Side-chain changes in a minibinder against a Tulosesus angulatus BTB domain-containing protein

Target sequence: MPTRDPDLYCVFQVEDTLFRVPRHRLDQASDVFANKFRPQTAEEGQSDDNPIVIEGCTSSEFESLLKYMLLPMEHLPGPVVTAIATTNISKKEWLDILKLSTAWKMDAVRLQTFAGLGVDPMLSQTS

Starting binder sequence: SIFEKIANIIPNILQILVPKDDKTAEEIAEAIRGAENPDEILKVLKEFAKDPQYKEIAETLIPVFKDLIEEAQ

Co-folded model of the target and the binder:
């Protein structure tokens, strides 16, 4: 059994909700997330009875982030897939993503949030 | 200016997230757009954060604003 399976799931608890997440996608986006929520024992996060507890956000906020982060890759990776998926994310869900991407330093995710909200990103303006 | 663009991003997000007829949110957005420096915007957001109805939005926007200002400098 490879110990570095990129699809290996980890169980997180946010409030009263359990999430089974392929955590490497969050870890890739955020060193802050990877360090803050590192398992403290080999068993932590490996079952519903021993989840990694996430504090500082609601289950709805975390669900919104996962909705964006775990979009299906039915086409070539890149802007086309992201554009299709972002049309299905609501304004409230974008706020949740903005909150967590800022808190966990997911800079690329935060930039996409401005586009999803329809706000002119000031630093993307070119001559 | 870059400050003027940042001063518009924050209230535009706020107004997208609140009901259109929320006069308090409109006044807050206008105060942010009229601000002359980053400290004025932070003071407005911190006052906004004291209201439980707006606390989540304001507390989300404070670190966003700080990051945008830092990146612009």
């Amino acid at each position: 059994m490879p110990t570095r399976d990129p699809d290996l799931y980890c169980v997180f608890q946010v409030e009263d909700t359990l999430f089974r997440v392929p955590r490497h996608r969050l870890d890739q986006a955020s060193d802050v997330f990877a360090n803050k929520f590192r398992p403290q024992t080999a068993e932590e996060g490996q079952s519903d009875d021993n989840p990694i507890v996430i504090e500082g956000c609601t289950s709805s906020e975390f669900e919104s982030l996962l909705k964006y982060m775990l979009l299906p890759m039915e086409h070539l990776p890149g802007p086309v897939v992201t554009a299709i998926a972002t049309t299905n994310i609501s304004k409230k869900e974008w706020l949740d993503i903005l909150k967590l991407s800022t808190a966990w330093k997911m800079d690329a995710v935060r930039l996409q949030t401005f586009a999803g909200l329809g706000v002119d990103p000031m630093l993307s303006q070119t001559s | 200016s870059i400050f003027e663009k940042i001063a518009n991003i924050i209230p535009n997000i706020l107004q997208i997230l609140v009901p259109k007829d929320d006069k308090t949110a409109e006044e807050i957005a206008e105060a942010i757009r009229g601000a002359e420096n980053p400290d004025e915007i932070l003071k407005v957001l911190k006052e906004f954060a004291k209201d439980p109805q707006y606390k989540e939005i304001a507390e989300t926007l404070i670190p966003v604003f700080k990051d945008l200002i830092e990146e612009a400098q």

The site on this BTB domain-containing protein was built largely from a helical surface, where the target's Leu95, Leu98, Phe114 and Leu117 lay among charged residues such as Lys91, Lys99 and Arg110. A loop carrying Val119 and Leu123 adjoined it. All the structures and outcomes described here were computed, and none was measured in an experiment.

The 73-residue minibinder met this surface with its first and fourth helices. On helix 1, Asn12 lay against the target's Val119, Ile13 against Phe114, Ile16 against Lys91 and Leu117, and Leu17 against Lys91 and Leu95. On helix 4, Thr60 and Val64 covered the target's Leu95, Leu98, Lys99 and Thr102, while Asp67 and Glu71 formed salt bridges with basic residues. Each variant was made from, and compared with, the best design up to that point, called the parent.

1. The first variant combined p.Asn12Val, p.Pro63Asn and p.Asp67Tyr, and it severely underperformed in silico. In the parent, the binder's Asn12 rested on target Val119, Pro63 grazed target Thr102, and Asp67 paired with target Lys105 and Arg110. The variant could not be placed reliably on the target, so its contacts were unknown. Tyrosine removed a complementary charge and added bulk, but its effect could not be separated from the other changes.

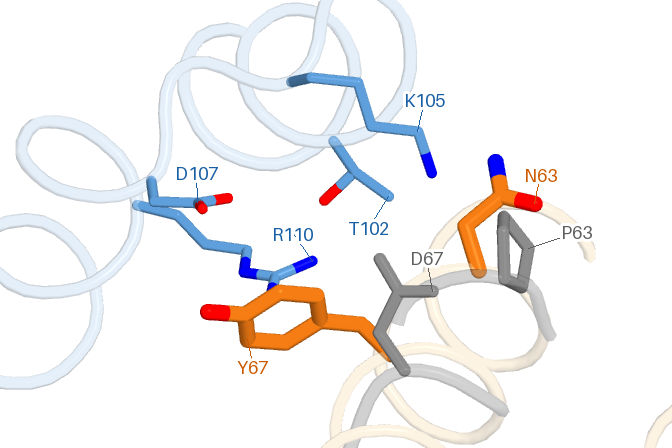
The p.Asp67Tyr and p.Pro63Asn substitutions near target Thr102, Lys105, Asp107 and Arg110, with the variant overlaid on the parent's pose, old side chains gray, new ones orange and target residues blue. The close-ups each come from a single predicted structure, whose polar contacts are dashed; the description keeps to bonds found in a majority of the models.

2. With p.Ile6Thr, p.Glu56Arg and p.Val64Pro, predicted binding was much weaker. The binder's Ile6 had no consistent target contact, Glu56 sat near the similarly charged target Glu61 and Asp96, and Val64 lay against target Leu98 and Thr102. No dependable binding arrangement emerged. Arginine might have suited the acidic neighbors, but proline lacks the backbone NH that a helix uses for hydrogen bonding and may have distorted helix 4.

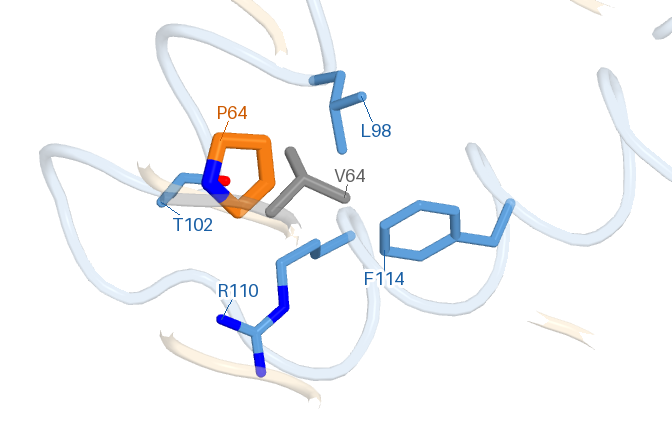
The p.Val64Pro substitution beside target Leu98, Thr102, Arg110 and Phe114.

3. Together, p.Asp67Asn, p.Leu68Tyr and p.Glu71Lys were predicted to destabilize the complex greatly. On the binder's helix 4, Asn67 traded the aspartate's salt bridges for a hydrogen bond to target Arg110, and Tyr68 pressed on target Phe114, which leucine had only brushed. Lys71 paired with target Asp107 but put a positive charge beside Arg110, the glutamate's former partner. That repulsion may have contributed, although no substitution was isolated.

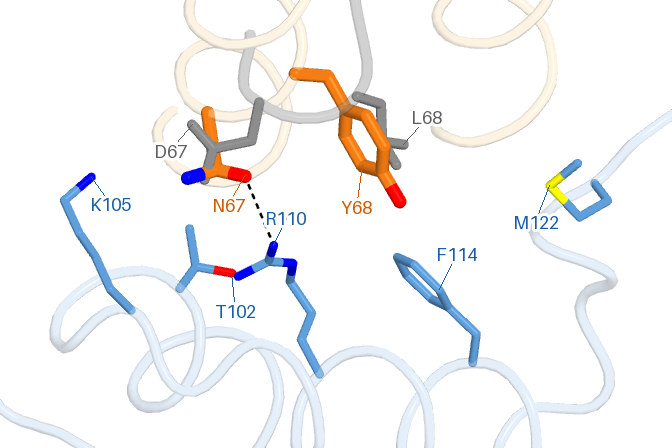
The p.Asp67Asn and p.Leu68Tyr substitutions with target Thr102, Lys105, Arg110, Phe114 and Met122.

4. Predicted affinity was lower for a variant carrying p.Glu56Tyr, p.Val64Phe and p.Leu68Tyr. The binder's Tyr56 looked well suited, replacing a like-charge encounter with hydrogen bonds to target Glu61 and Asp96 and lying against Lys92, Leu95 and Lys99. However, binder Phe64 contacted target Arg110 and Phe114 instead of Leu98 and Thr102, Tyr68 held no consistent contact, and the binder's Glu71 lost its salt bridge to target Arg110. Aromatic rings on neighboring turns may have crowded this end of helix 4.

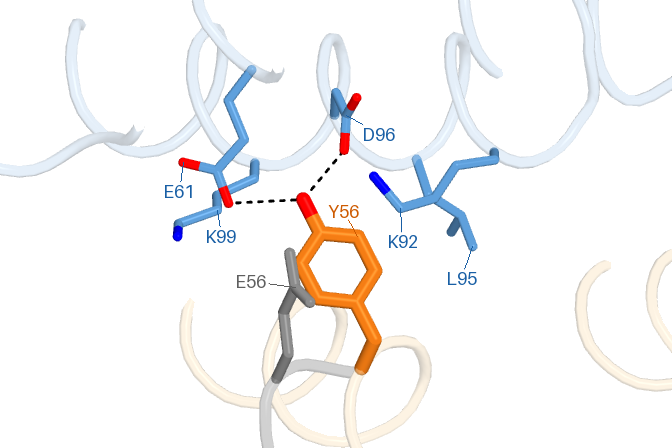
The p.Glu56Tyr substitution among target Glu61, Lys92, Leu95, Asp96 and Lys99.

5. Changing helix 1 with p.Lys5Pro, p.Ile13Met and p.Ile16Asp made predicted binding far weaker, and the binder shifted on the target. Its Pro5 lost the lysine's light touch on target Met122 and Gln125, and Met13 contacted target Leu95 and Leu117 rather than Phe114. Binder Asp16 gained a salt bridge to target Lys91 but left Leu117. The new charge pair was evidently not enough to offset the accompanying changes.

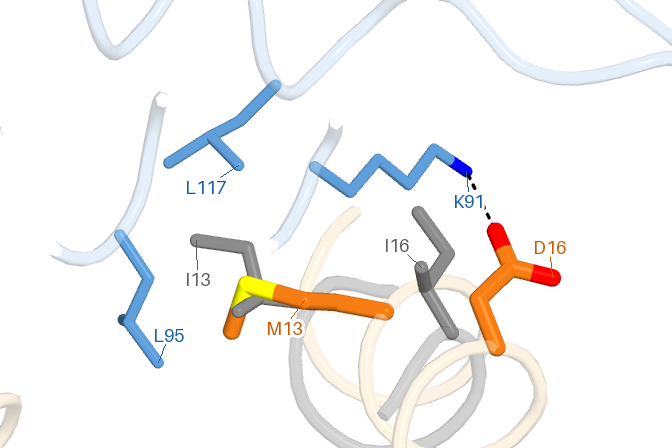
The p.Ile13Met and p.Ile16Asp substitutions near target Lys91, Leu95 and Leu117, with the parent overlaid on the variant's pose.

6. On its own, p.Ile57Thr underperformed the parent in silico. Both the old and new side chains at this helix 4 position made only glancing contact with target Leu95, so the contacts did not explain the loss. The smaller, more polar threonine may have supported the binder's own packing less well.

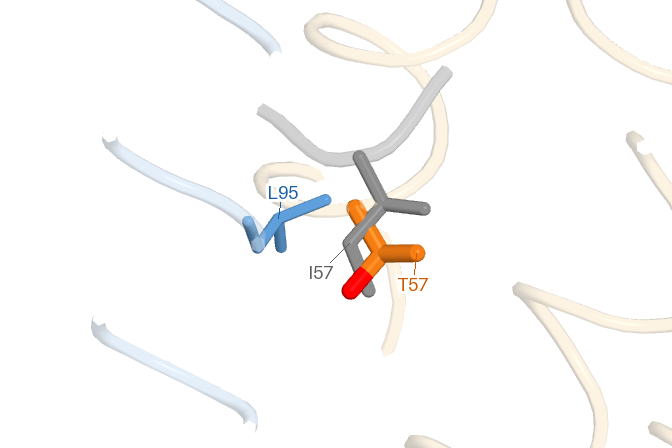
The p.Ile57Thr substitution next to target Leu95.

7. Another single substitution, p.Leu68Thr, lowered predicted affinity sharply. The binder's Leu68 had only skimmed target Phe114, yet with threonine there was no reliable placement on the target. Threonine is shorter, more polar and less favorable in helices, so leucine may have mattered for holding helix 4 in shape. A marginal target contact did not make this residue expendable.

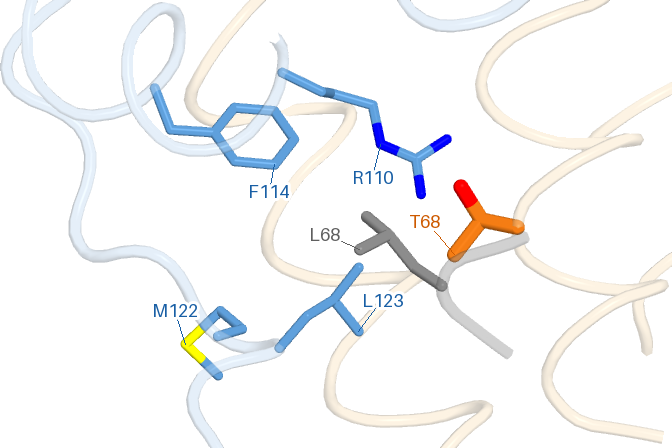
The p.Leu68Thr substitution with target Arg110, Phe114, Met122 and Leu123.

8. The combination of p.Glu56Val, p.Asp67Glu and p.Leu68Lys was predicted to destabilize the complex severely. Valine removed the binder's negative charge near target Glu61 and Asp96, and glutamate kept the charge that had paired with target Lys105 and Arg110. Lysine put a charge where leucine had bordered target Phe114. The binding arrangement was too uncertain to give contacts. Losing Leu68 was a plausible cause given variant 7, and the starting design remained the parent.

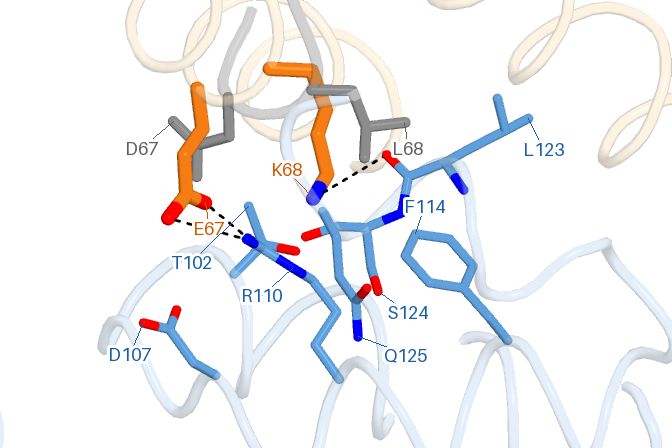
The p.Asp67Glu and p.Leu68Lys substitutions near target Thr102, Asp107, Arg110, Phe114, Leu123, Ser124 and Gln125.

9. With p.Ile16Asn alone, predicted binding was stronger. Isoleucine had simply rested against target Lys91 and Leu117. The binder's Asn16 stayed against Leu117 and hydrogen-bonded to that residue's backbone, while its own backbone bonded to Lys91. Binder Leu17 also gained contact with target Leu117. A neutral amide probably suited this spot because it could donate a hydrogen bond to exposed backbone, which neither isoleucine nor the charged aspartate of variant 5 could do with its side chain. This variant became the parent.

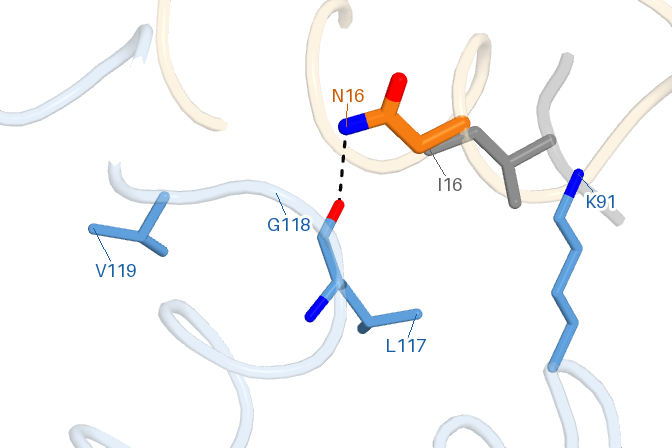
The p.Ile16Asn substitution beside target Lys91, Leu117, Gly118 and Val119.

10. At the next position along helix 1, p.Leu17Gly gave much lower predicted affinity. Leucine had spanned target Lys91, Leu95 and Leu117, whereas glycine hardly reached Leu95. The loss spread to the binder's helix 4, where Glu56 and Thr60 came away from target Leu95 and Val64 from target Phe114. Removing the side chain probably left a hydrophobic gap and loosened the helix.

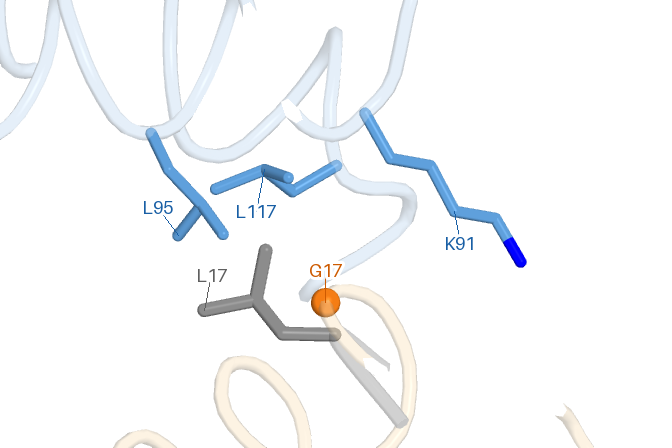
The p.Leu17Gly substitution facing target Lys91, Leu95 and Leu117.

11. The p.Ile13Leu variant outperformed its parent in silico. The binder's Ile13 had lain on target Phe114, and leucine kept that contact while also reaching Leu117 and Val119. Elsewhere, binder Lys5 settled against target Leu123 and the backbone of binder Val18 hydrogen-bonded to target Lys91, although binder Leu17 lost touch with Lys91. Leucine has the same mass as isoleucine but branches farther from the backbone, a shape that seemed to fit this hydrophobic patch better. It was carried forward alongside Asn16.

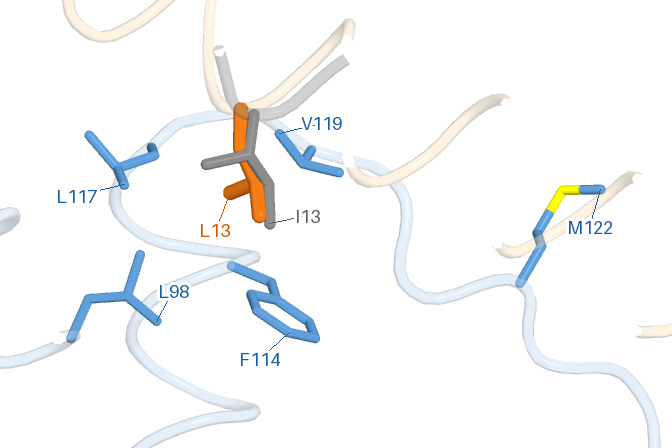
The p.Ile13Leu substitution among target Leu98, Phe114, Leu117, Val119 and Met122.

12. Predicted affinity was essentially unchanged by p.Lys5Arg. Like lysine, the binder's Arg5 lay against target Leu123, and it also reached Ser124. Either long, basic side chain seemed adequate at this edge of the site, and the parent kept its lysine.

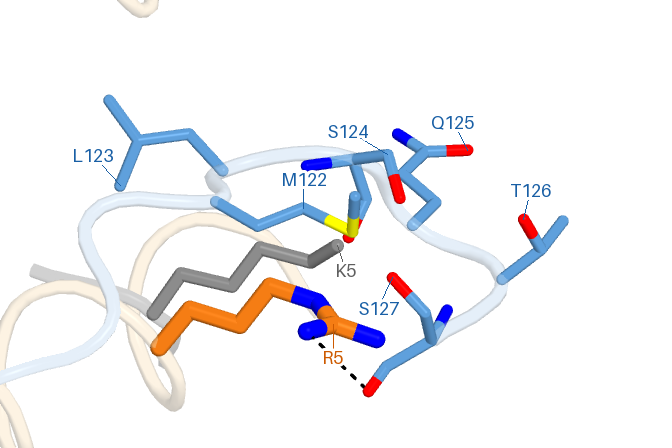
The p.Lys5Arg substitution alongside target Met122 through Ser127.

13. The p.Val64Asn substitution was predicted to destabilize the complex substantially. The binder's Val64 had contacted target Leu98, Thr102 and Phe114, but asparagine retained only Thr102. Unlike at position 16, the amide gained no hydrogen bond to the target, and it probably paid a price for being polar on a hydrophobic surface.

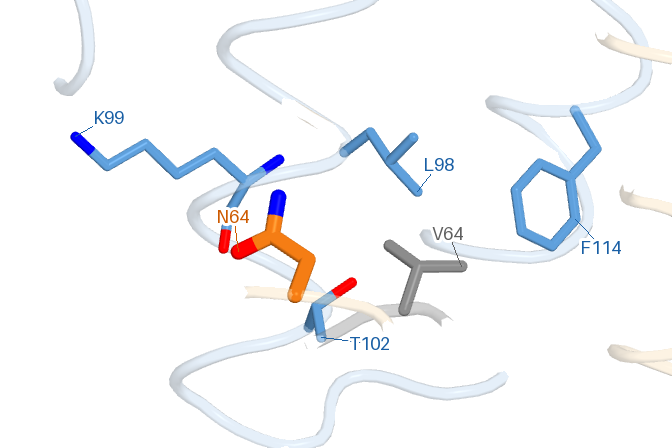
The p.Val64Asn substitution near target Leu98, Lys99, Thr102 and Phe114.

14. With p.Ile2Ala, the variant performed about as well as the parent in silico. The binder's Ile2 had only brushed target Leu123, and alanine made no lasting contact. The beginning of helix 1 appeared to contribute little, and the substitution was not retained.

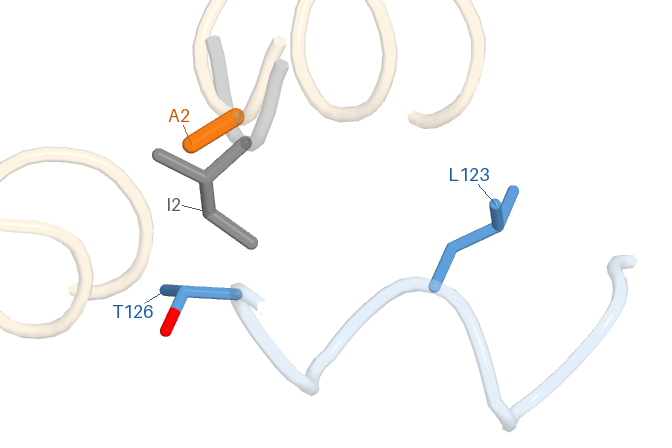
The p.Ile2Ala substitution with target Leu123 and Thr126.

15. Predicted affinity was higher when p.Ile9Leu, p.Phe48Leu and p.Pro63Leu were introduced together. The binder's position 9 moved from target Leu123 onto Phe114 and Val119, and Leu63 lay against target Lys99 and Thr102, where proline had just grazed Thr102. Position 48, in helix 3, had no consistent target contact before or after. Binder Asn16 added a hydrogen bond to the backbone of target Gly118 and binder Asp67 met target Thr102, while binder Leu13 and Val64 lost contact with target Leu117 and Phe114, respectively. Better hydrophobic coverage or a more regular helix 4 could have accounted for the gain, but no one substitution could be credited. All three passed into the new parent.

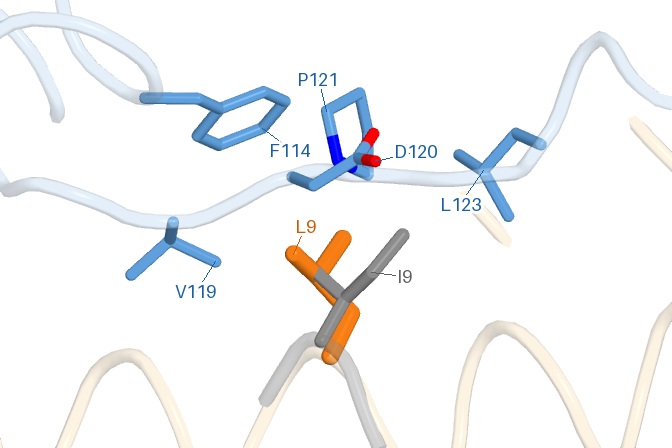
The p.Ile9Leu substitution near target Phe114, Val119, Asp120, Pro121 and Leu123.

16. The p.Asp67Gln substitution left predicted binding about the same. The binder's Gln67 stayed against target Thr102 but gave up the salt bridges to Lys105 and Arg110. Those charge pairs apparently added little in this parent, perhaps because water competes well for exposed charges. This also cautioned against blaming variants 1 and 3 on the loss of that charge alone. Aspartate was retained.

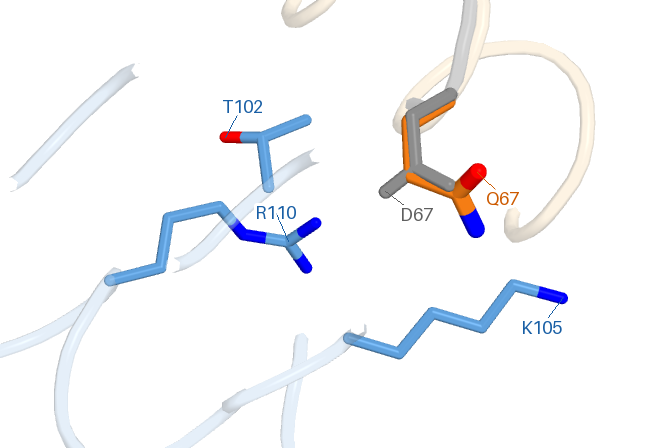
The p.Asp67Gln substitution beside target Thr102, Lys105 and Arg110.

The best design overall was variant 15, which carried p.Ile9Leu, p.Ile13Leu, p.Ile16Asn, p.Phe48Leu and p.Pro63Leu. Its predicted binding was far stronger than that of the starting design, and its interface was modelled with confidence.

Final binder sequence: SIFEKIANLIPNLLQNLVPKDDKTAEEIAEAIRGAENPDEILKVLKELAKDPQYKEIAETLILVFKDLIEEAQ

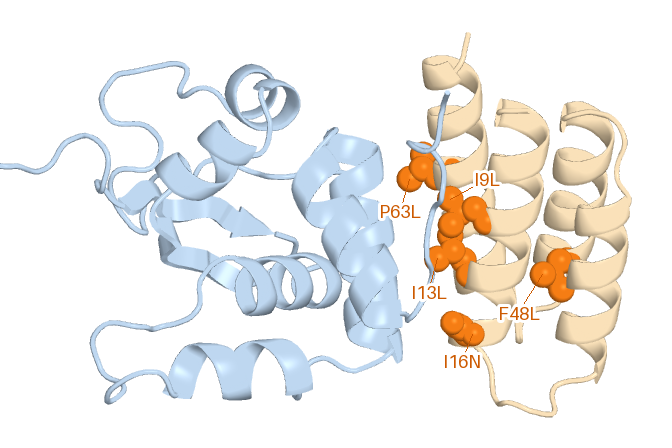
The whole final complex, with the target pale blue, the binder pale orange and side chains that differ from the start shown as orange spheres.

For this target, the predictions favored aliphatic side chains across the hydrophobic center. On the binder's helix 1, that meant leucines at 9 and 13 against target Phe114 and Val119, and Leu17 against target Leu95 and Leu117. On helix 4, it meant Val64 over target Leu98 and Thr102, flanked by Thr60 and Leu63, with Ile57 and Leu68 kept hydrophobic. Support for Leu9 and Leu63 came only from a combined change.

Polarity was favored where it had a specific partner, most clearly with binder Asn16 bonding to the backbone of target Leu117 and Gly118. The edges were more forgiving, accepting alanine at binder position 2, arginine at 5 and glutamine at 67. Binder Glu56 and Glu71 paired with target Lys92 and Arg110, respectively, despite nearby acidic residues, but neither was changed alone. The predictions argued against glycine at binder position 17, asparagine at 64 and threonine at 57 or 68. Less directly, they discouraged new prolines in the contacting helices, paired aromatics at 64 and 68, and a positive charge facing target Arg110.